# Designing a minibinder for ribosomal protein uL24

The target is uL24, a protein of the large subunit of the bacterial ribosome. The binding site lies mostly on its strands and loops, where hydrophobic side chains mix with lysines and arginines.

Target sequence: MSKWIKKGDTVVVISGNDKGKSGEVISRNKERILVQGVNVRKKHVKRQTKAPGAGIIEIETPIHISNVSLCNKENQPVKVKVRFTADGAKELFYLEGDKQIKFRQVKKHS

The binder has 81 residues and three helices.

Starting design: GGEEEDERDLDEMIDDDYERWAKPFVRSPEDERIFRRLLRRYYRRIQKARSDDEIARLMMAFVDEFFAAKARLRAERAARQ

In silico complex, binder last:
Amino acid sequence: MSKWIKKGDTVVVISGNDKGKSGEVISRNKERILVQGVNVRKKHVKRQTKAPGAGIIEIETPIHISNVSLCNKENQPVKVKVRFTADGAKELFYLEGDKQIKFRQVKKHS
Amino acid sequence: GGEEEDERDLDEMIDDDYERWAKPFVRSPEDERIFRRLLRRYYRRIQKARSDDEIARLMMAFVDEFFAAKARLRAERAARQ
């Protein structure tokens, strides 16, 4: 499940300090991800004449990907599985009862 | 895993930090070199962190070091002129 999480996906935090929050994945490096609005820290920076807007900055800090799950439009965790189209394209889907719901197509590398 | 893939992933995280919050503070080629070099070093330390709180502390330490380095560079340039 976590191996499919990538930039642009919407995730929900399922454990840890931000449990229940959801947001878009900003970026990922291995098992660390930045999620919009999650693990946000505020930092007071020294005011300088040439940078008048530098009083307080807010920064998303990375979290471990085991703390999140891919989610549906209702921000509910889903378990994605892989299927292949007739042209051989790889797609992710999840189940709602007996129905297969397309999550997204897996795109080419870079 | 592959070191080259790891470094590209780190570059993407650094680019996202630049665009989301750092851009107003990266005003010169020197600022950019400092920002990228320091943040990459901190992200490597973050890979070894054991908690989300430790990760956040490392990021805040990066911010402190970045602004200190900028201030030192500005003072050095003023002293030469």

All structures and binding outcomes here are computed predictions, and none comes from an assay. Each candidate is made from the running best, initially the starting design, and compared with it.

## 1. I46W

Q: Which way does predicted affinity move with I46W?

A: Sharply downward. In binder helix 2, I46 rests against target R32 and P62, and its backbone hydrogen-bonds to R32. With tryptophan, no reliable binding pose emerges, suggesting that the large ring does not fit here.

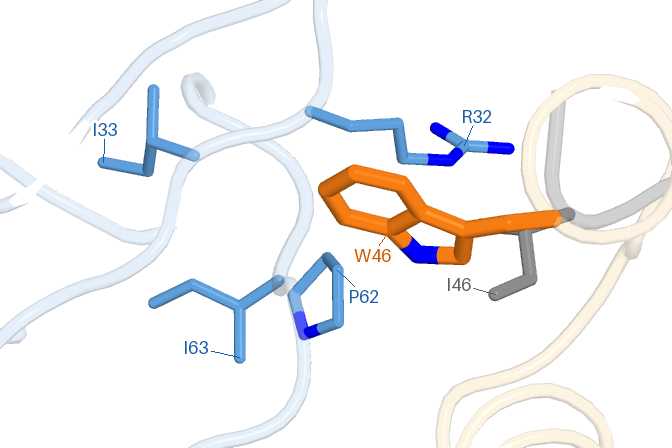
I46W laid onto the earlier pose near target R32 and P62, with the old side chain gray, the new one orange and target residues blue. In every panel, a dashed line is a polar contact in that particular model; the text counts only contacts that most of the models share.

## 2. D6E

Q: Hypothetically, would D6E make binding worse or better?

A: Worse, by prediction. D6, in binder helix 1, forms a salt bridge with target K30 and a backbone hydrogen bond to target N29. Glutamate keeps the charge, yet the binder's placement becomes uncertain, so side-chain length may matter.

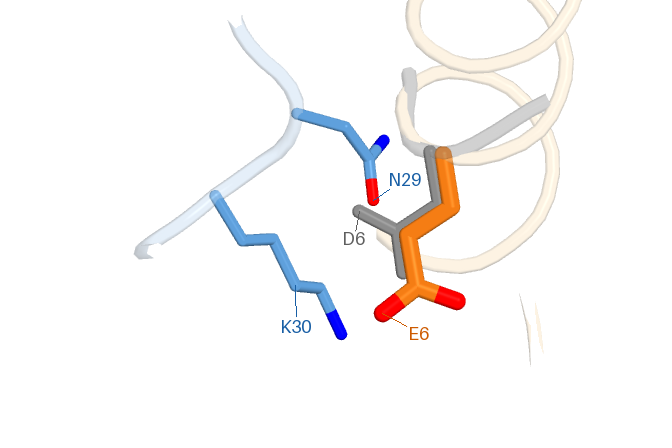
D6E laid onto the earlier pose, beside target N29 and K30.

## 3. Q47H

Q: Is Q47H harmful or helpful?

A: Harmful, in the model. Q47, in binder helix 2, hydrogen-bonds to target N29. The histidine candidate has no dependable pose, perhaps because a rigid ring cannot place its polar atoms where the flexible amide does.

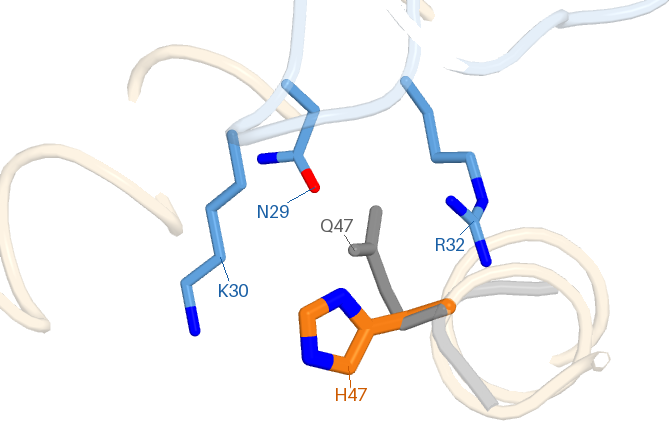
Q47H laid onto the earlier pose, with target N29, K30 and R32.

## 4. F25N

Q: Does F25N sacrifice predicted binding strength?

A: Yes, a great deal. F25, in the binder's first loop, lies against target I57. With small, polar asparagine the complex cannot be modelled confidently, which points to a need for hydrophobic cover here.

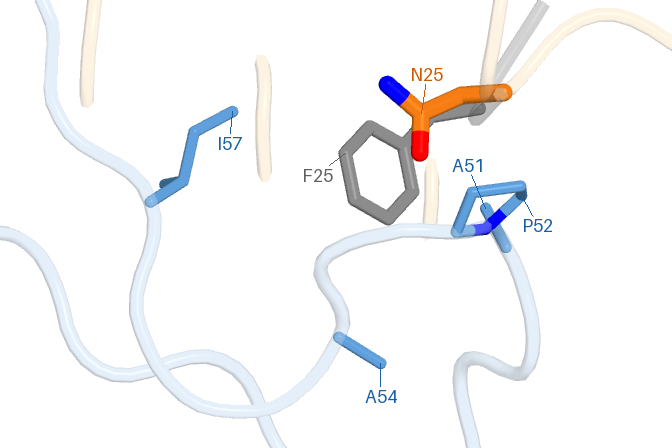
F25N with target A51, P52, A54 and I57.

## 5. F67Y

Q: In which direction does F67Y take the computed affinity?

A: Downward. F67, in binder helix 3, touches target V45. Tyrosine adds only a hydroxyl, but the pose becomes doubtful. That polar group may be costly to accommodate beside a hydrophobic side chain.

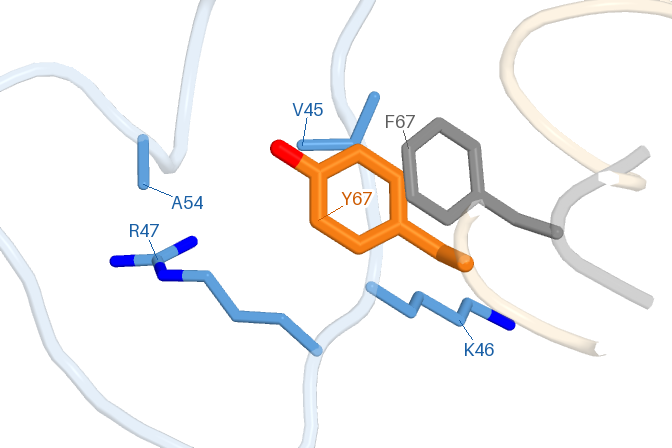
F67Y with target V45, K46, R47 and A54.

## 6. D64A

Q: Would D64A be expected to make binding worse or better?

A: Worse. D64, in binder helix 3, forms a salt bridge with target K43. Alanine offers the lysine no countercharge, a plausible reason why this candidate finds no convincing position on the target.

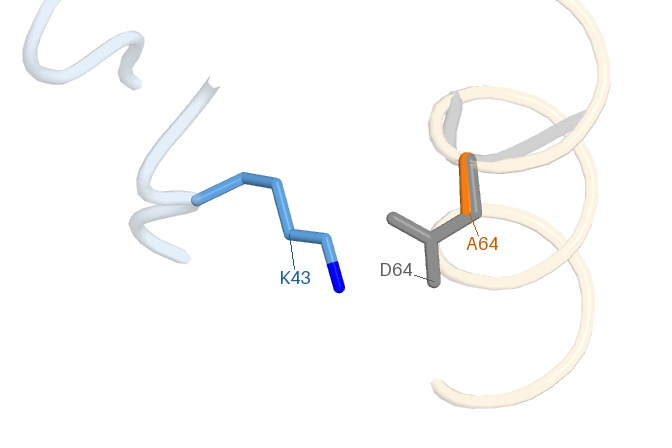
D64A laid onto the earlier pose, opposite target K43.

## 7. I55L

Q: Does I55L harm or help predicted binding?

A: It harms it greatly. I55, early in binder helix 3, sits against target R32 and P62. Leucine is the same size and similarly hydrophobic, yet yields no trustworthy pose. It branches farther from the backbone, which may put bulk where there is little room.

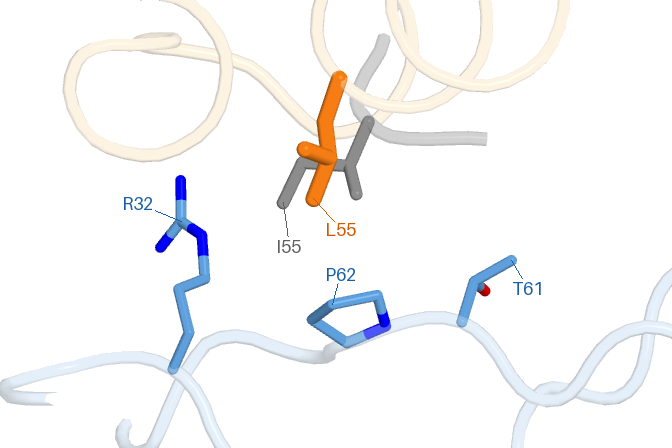
I55L with target R32, T61 and P62.

## 8. K70L

Q: Does K70L cost any binding strength?

A: No, predicted strength improves, and this candidate becomes the running best. Neither lysine nor leucine at this helix 3 position touches the target consistently. Elsewhere, binder D53 loses its hydrogen bond to target N17 and its salt bridge with target R41, so the contacts do not explain the gain. Removing a positive charge might help against such a basic surface.

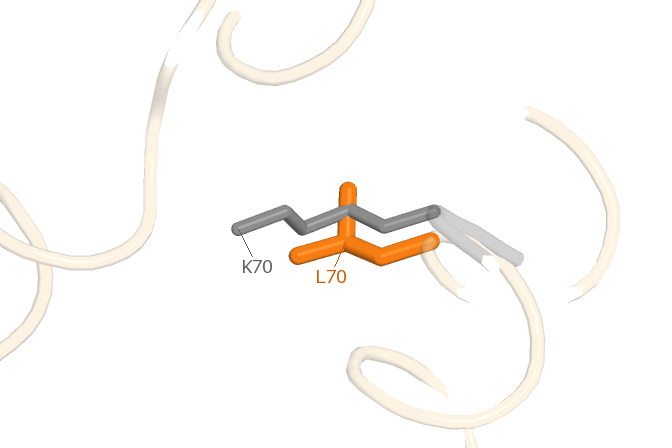
K70L, with no target residue close enough to be drawn.

## 9. R74D

Q: Where does modelled affinity go with R74D?

A: Upward, and R74D joins K70L in the running best. R74, in binder helix 3, hydrogen-bonds to target Q48 in the starting design but has no regular partner once K70L is present. Aspartate reverses the charge and forms a salt bridge with target R47, a likely source of the gain.

The binder's first loop also engages: the F25 backbone hydrogen-bonds to target R47, while binder R27 leans on that arginine and bonds to the backbone of target Q48.

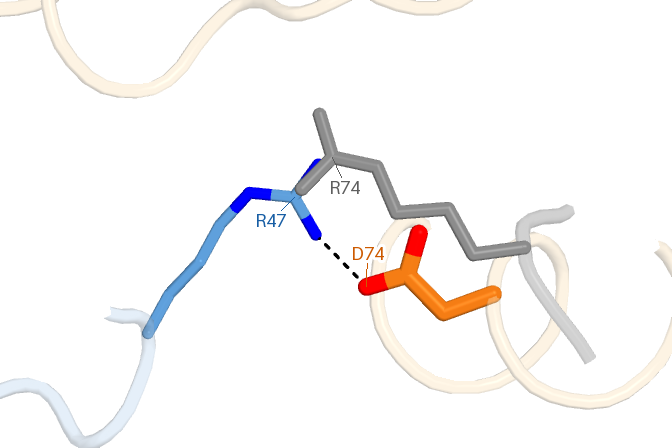
R74D with target R47.

## 10. W21Q

Q: In the model, would W21Q make this a worse binder or a better one?

A: Far worse. W21, in the binder's first loop, covers target I57 and I59, whereas glutamine only grazes target E58, I59 and E60. Binder V63 picks up a contact with I59, but binder D16 and D52 lose touch with target I26 and I63, respectively. The two isoleucines under the tryptophan seem to need a broad nonpolar partner.

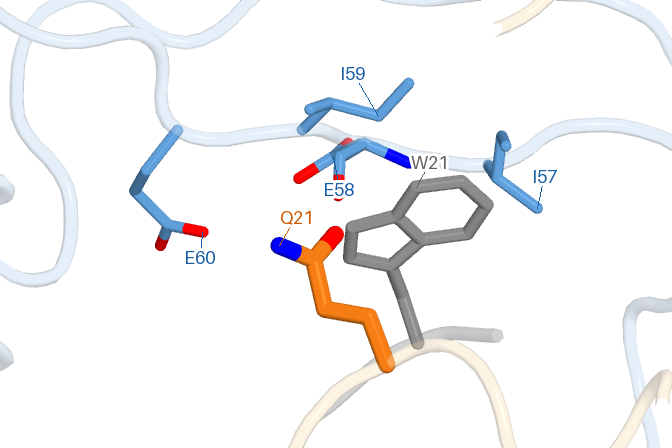
W21Q with target I57, E58, I59 and E60.

## 11. A56W

Q: Is A56W predicted to be harmful or helpful?

A: Harmful. A56, in binder helix 3, lies against target R41. Tryptophan keeps that contact and adds packing and a hydrogen bond with target N39. However, binder I46 loses its backbone hydrogen bond to target R32, and binder D52 parts from target I63 and H64. The ring appears to gain its own contacts by displacing its neighbours.

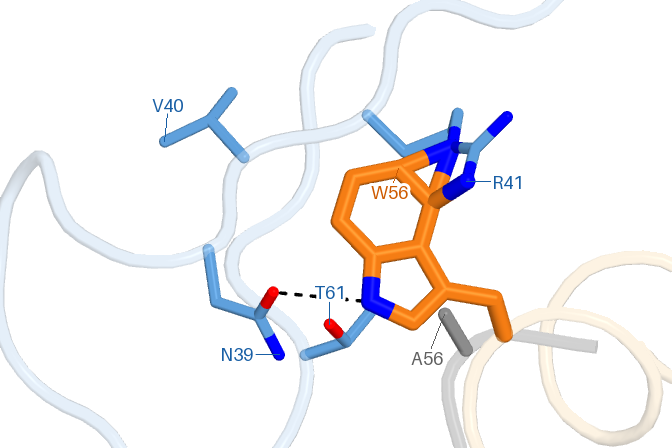
A56W with target N39, V40, R41 and T61.

## 12. D9N

Q: Does D9N give up binding strength?

A: No, predicted strength is about the same, and the running best keeps D9. Both side chains touch target N29 from binder helix 1, so the charge seems dispensable for that contact. Binder D6 and Q47 lose their hydrogen bonds to N29, with no clear net cost.

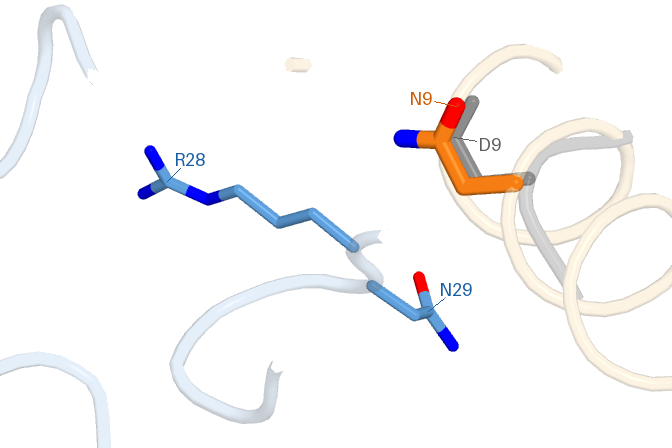
D9N with target R28 and N29.

## 13. M13G

Q: Which way does M13G shift the expected affinity?

A: Downward. From binder helix 1, M13 spreads across target S27, R28, N29 and L34, while glycine scarcely reaches S27. Binder I46 gains a contact with target R32, but binder D9 and V63 lose theirs with target N29 and I57, respectively. Lost packing probably explains the drop, and glycine may also loosen the helix.

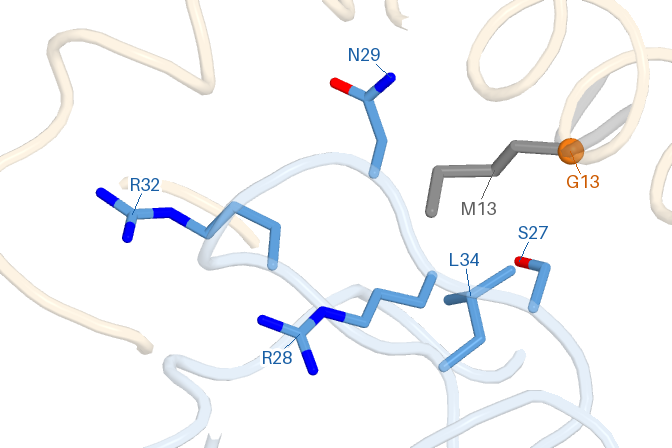
M13G with target S27, R28, N29 and L34.

## 14. D9E

Q: Hypothetically, would binding be worse or better with D9E?

A: Better, by prediction, so D9E is carried forward with K70L+R74D. Glutamate keeps this helix 1 position against target N29 and adds a hydrogen bond to the backbone of target K30. Neither aspartate nor asparagine makes that bond, suggesting that the reach of one extra carbon is what counts.

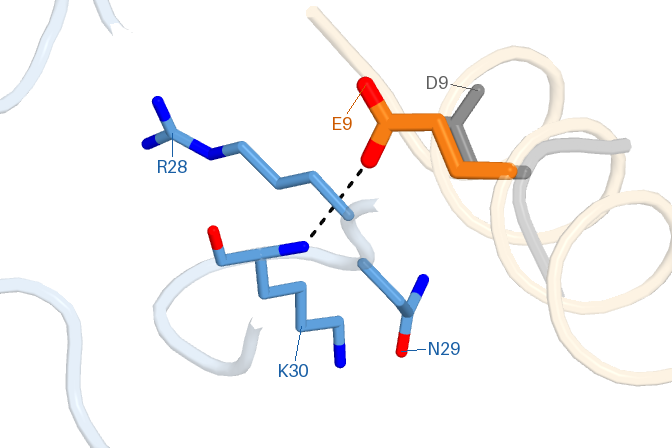
D9E with target R28, N29 and K30.

## 15. D74E

Q: Is D74E harmful or helpful to modelled binding?

A: Neither, apparently, and the running best keeps D74. Glutamate preserves the salt bridge from binder helix 3 to target R47 and also rests against that arginine. Since both acids perform about equally, charge seems to matter more than length here.

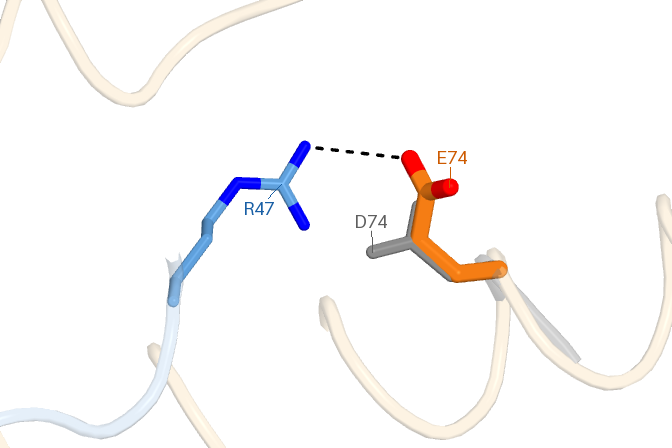
D74E with target R47.

## 16. I55A

Q: Does I55A sacrifice binding strength?

A: No, computed strength improves, and I55A enters the running best. Alanine only brushes target R32 and P62, where isoleucine makes full contact. Binder I46 now meets P62 as binder M59 leaves it, and binder Q47 gains a contact with target K30 and a hydrogen bond to the backbone of target N29.

Taken with the leucine result, this suggests a cramped spot on helix 3, where a small side chain lets helix 2 settle against the target.

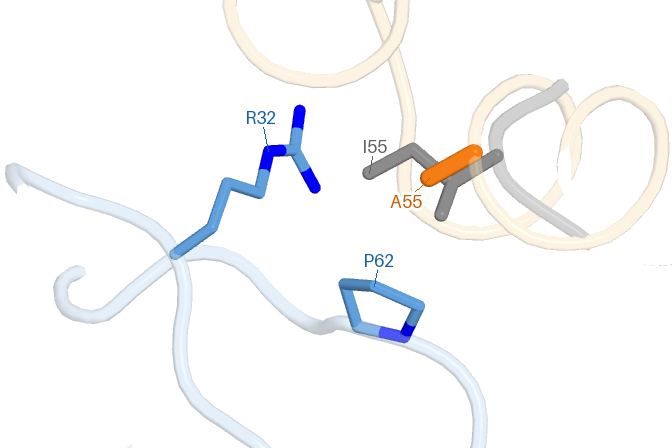
I55A with target R32 and P62.

## What uL24 wants from a binder

The best design overall is D9E+I55A+K70L+R74D. It is predicted to bind far better than the starting design, and its interface is modelled with confidence.

Final design: GGEEEDERELDEMIDDDYERWAKPFVRSPEDERIFRRLLRRYYRRIQKARSDDEAARLMMAFVDEFFAALARLDAERAARQ

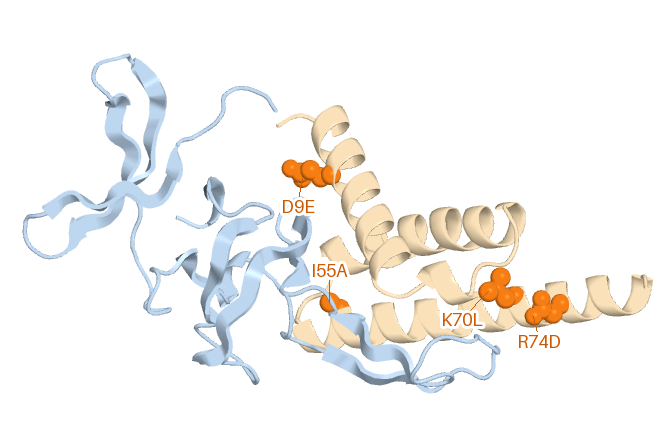
The final complex, with the target pale blue, the binder pale orange and the side chains of D9E+I55A+K70L+R74D as orange spheres.

The predictions favor large nonpolar side chains over the target's hydrophobic strand residues: binder W21 on target I57 and I59, F25 on target I57 and V45, M13 on target L34, and F67 on target V45. Polar replacements at binder positions 21 and 25 are especially costly, and glycine at 13 or tyrosine at 67 also fares worse.

They also favor acids opposite the target's basic residues, with binder D64 facing K43 and either aspartate or glutamate at 74 facing R47. Leucine is preferred to lysine at binder position 70, and touches target R47 in the final model. Around target N29 and K30, reach and shape appear decisive: the binder does best with aspartate at 6, glutamate at 9 and glutamine at 47.

Near target R32, R41 and P62, the predictions favor restraint: isoleucine at binder position 46 and alanines at 55 and 56. They argue against tryptophan at 46 or 56 and leucine at 55, even where a larger side chain makes new contacts of its own.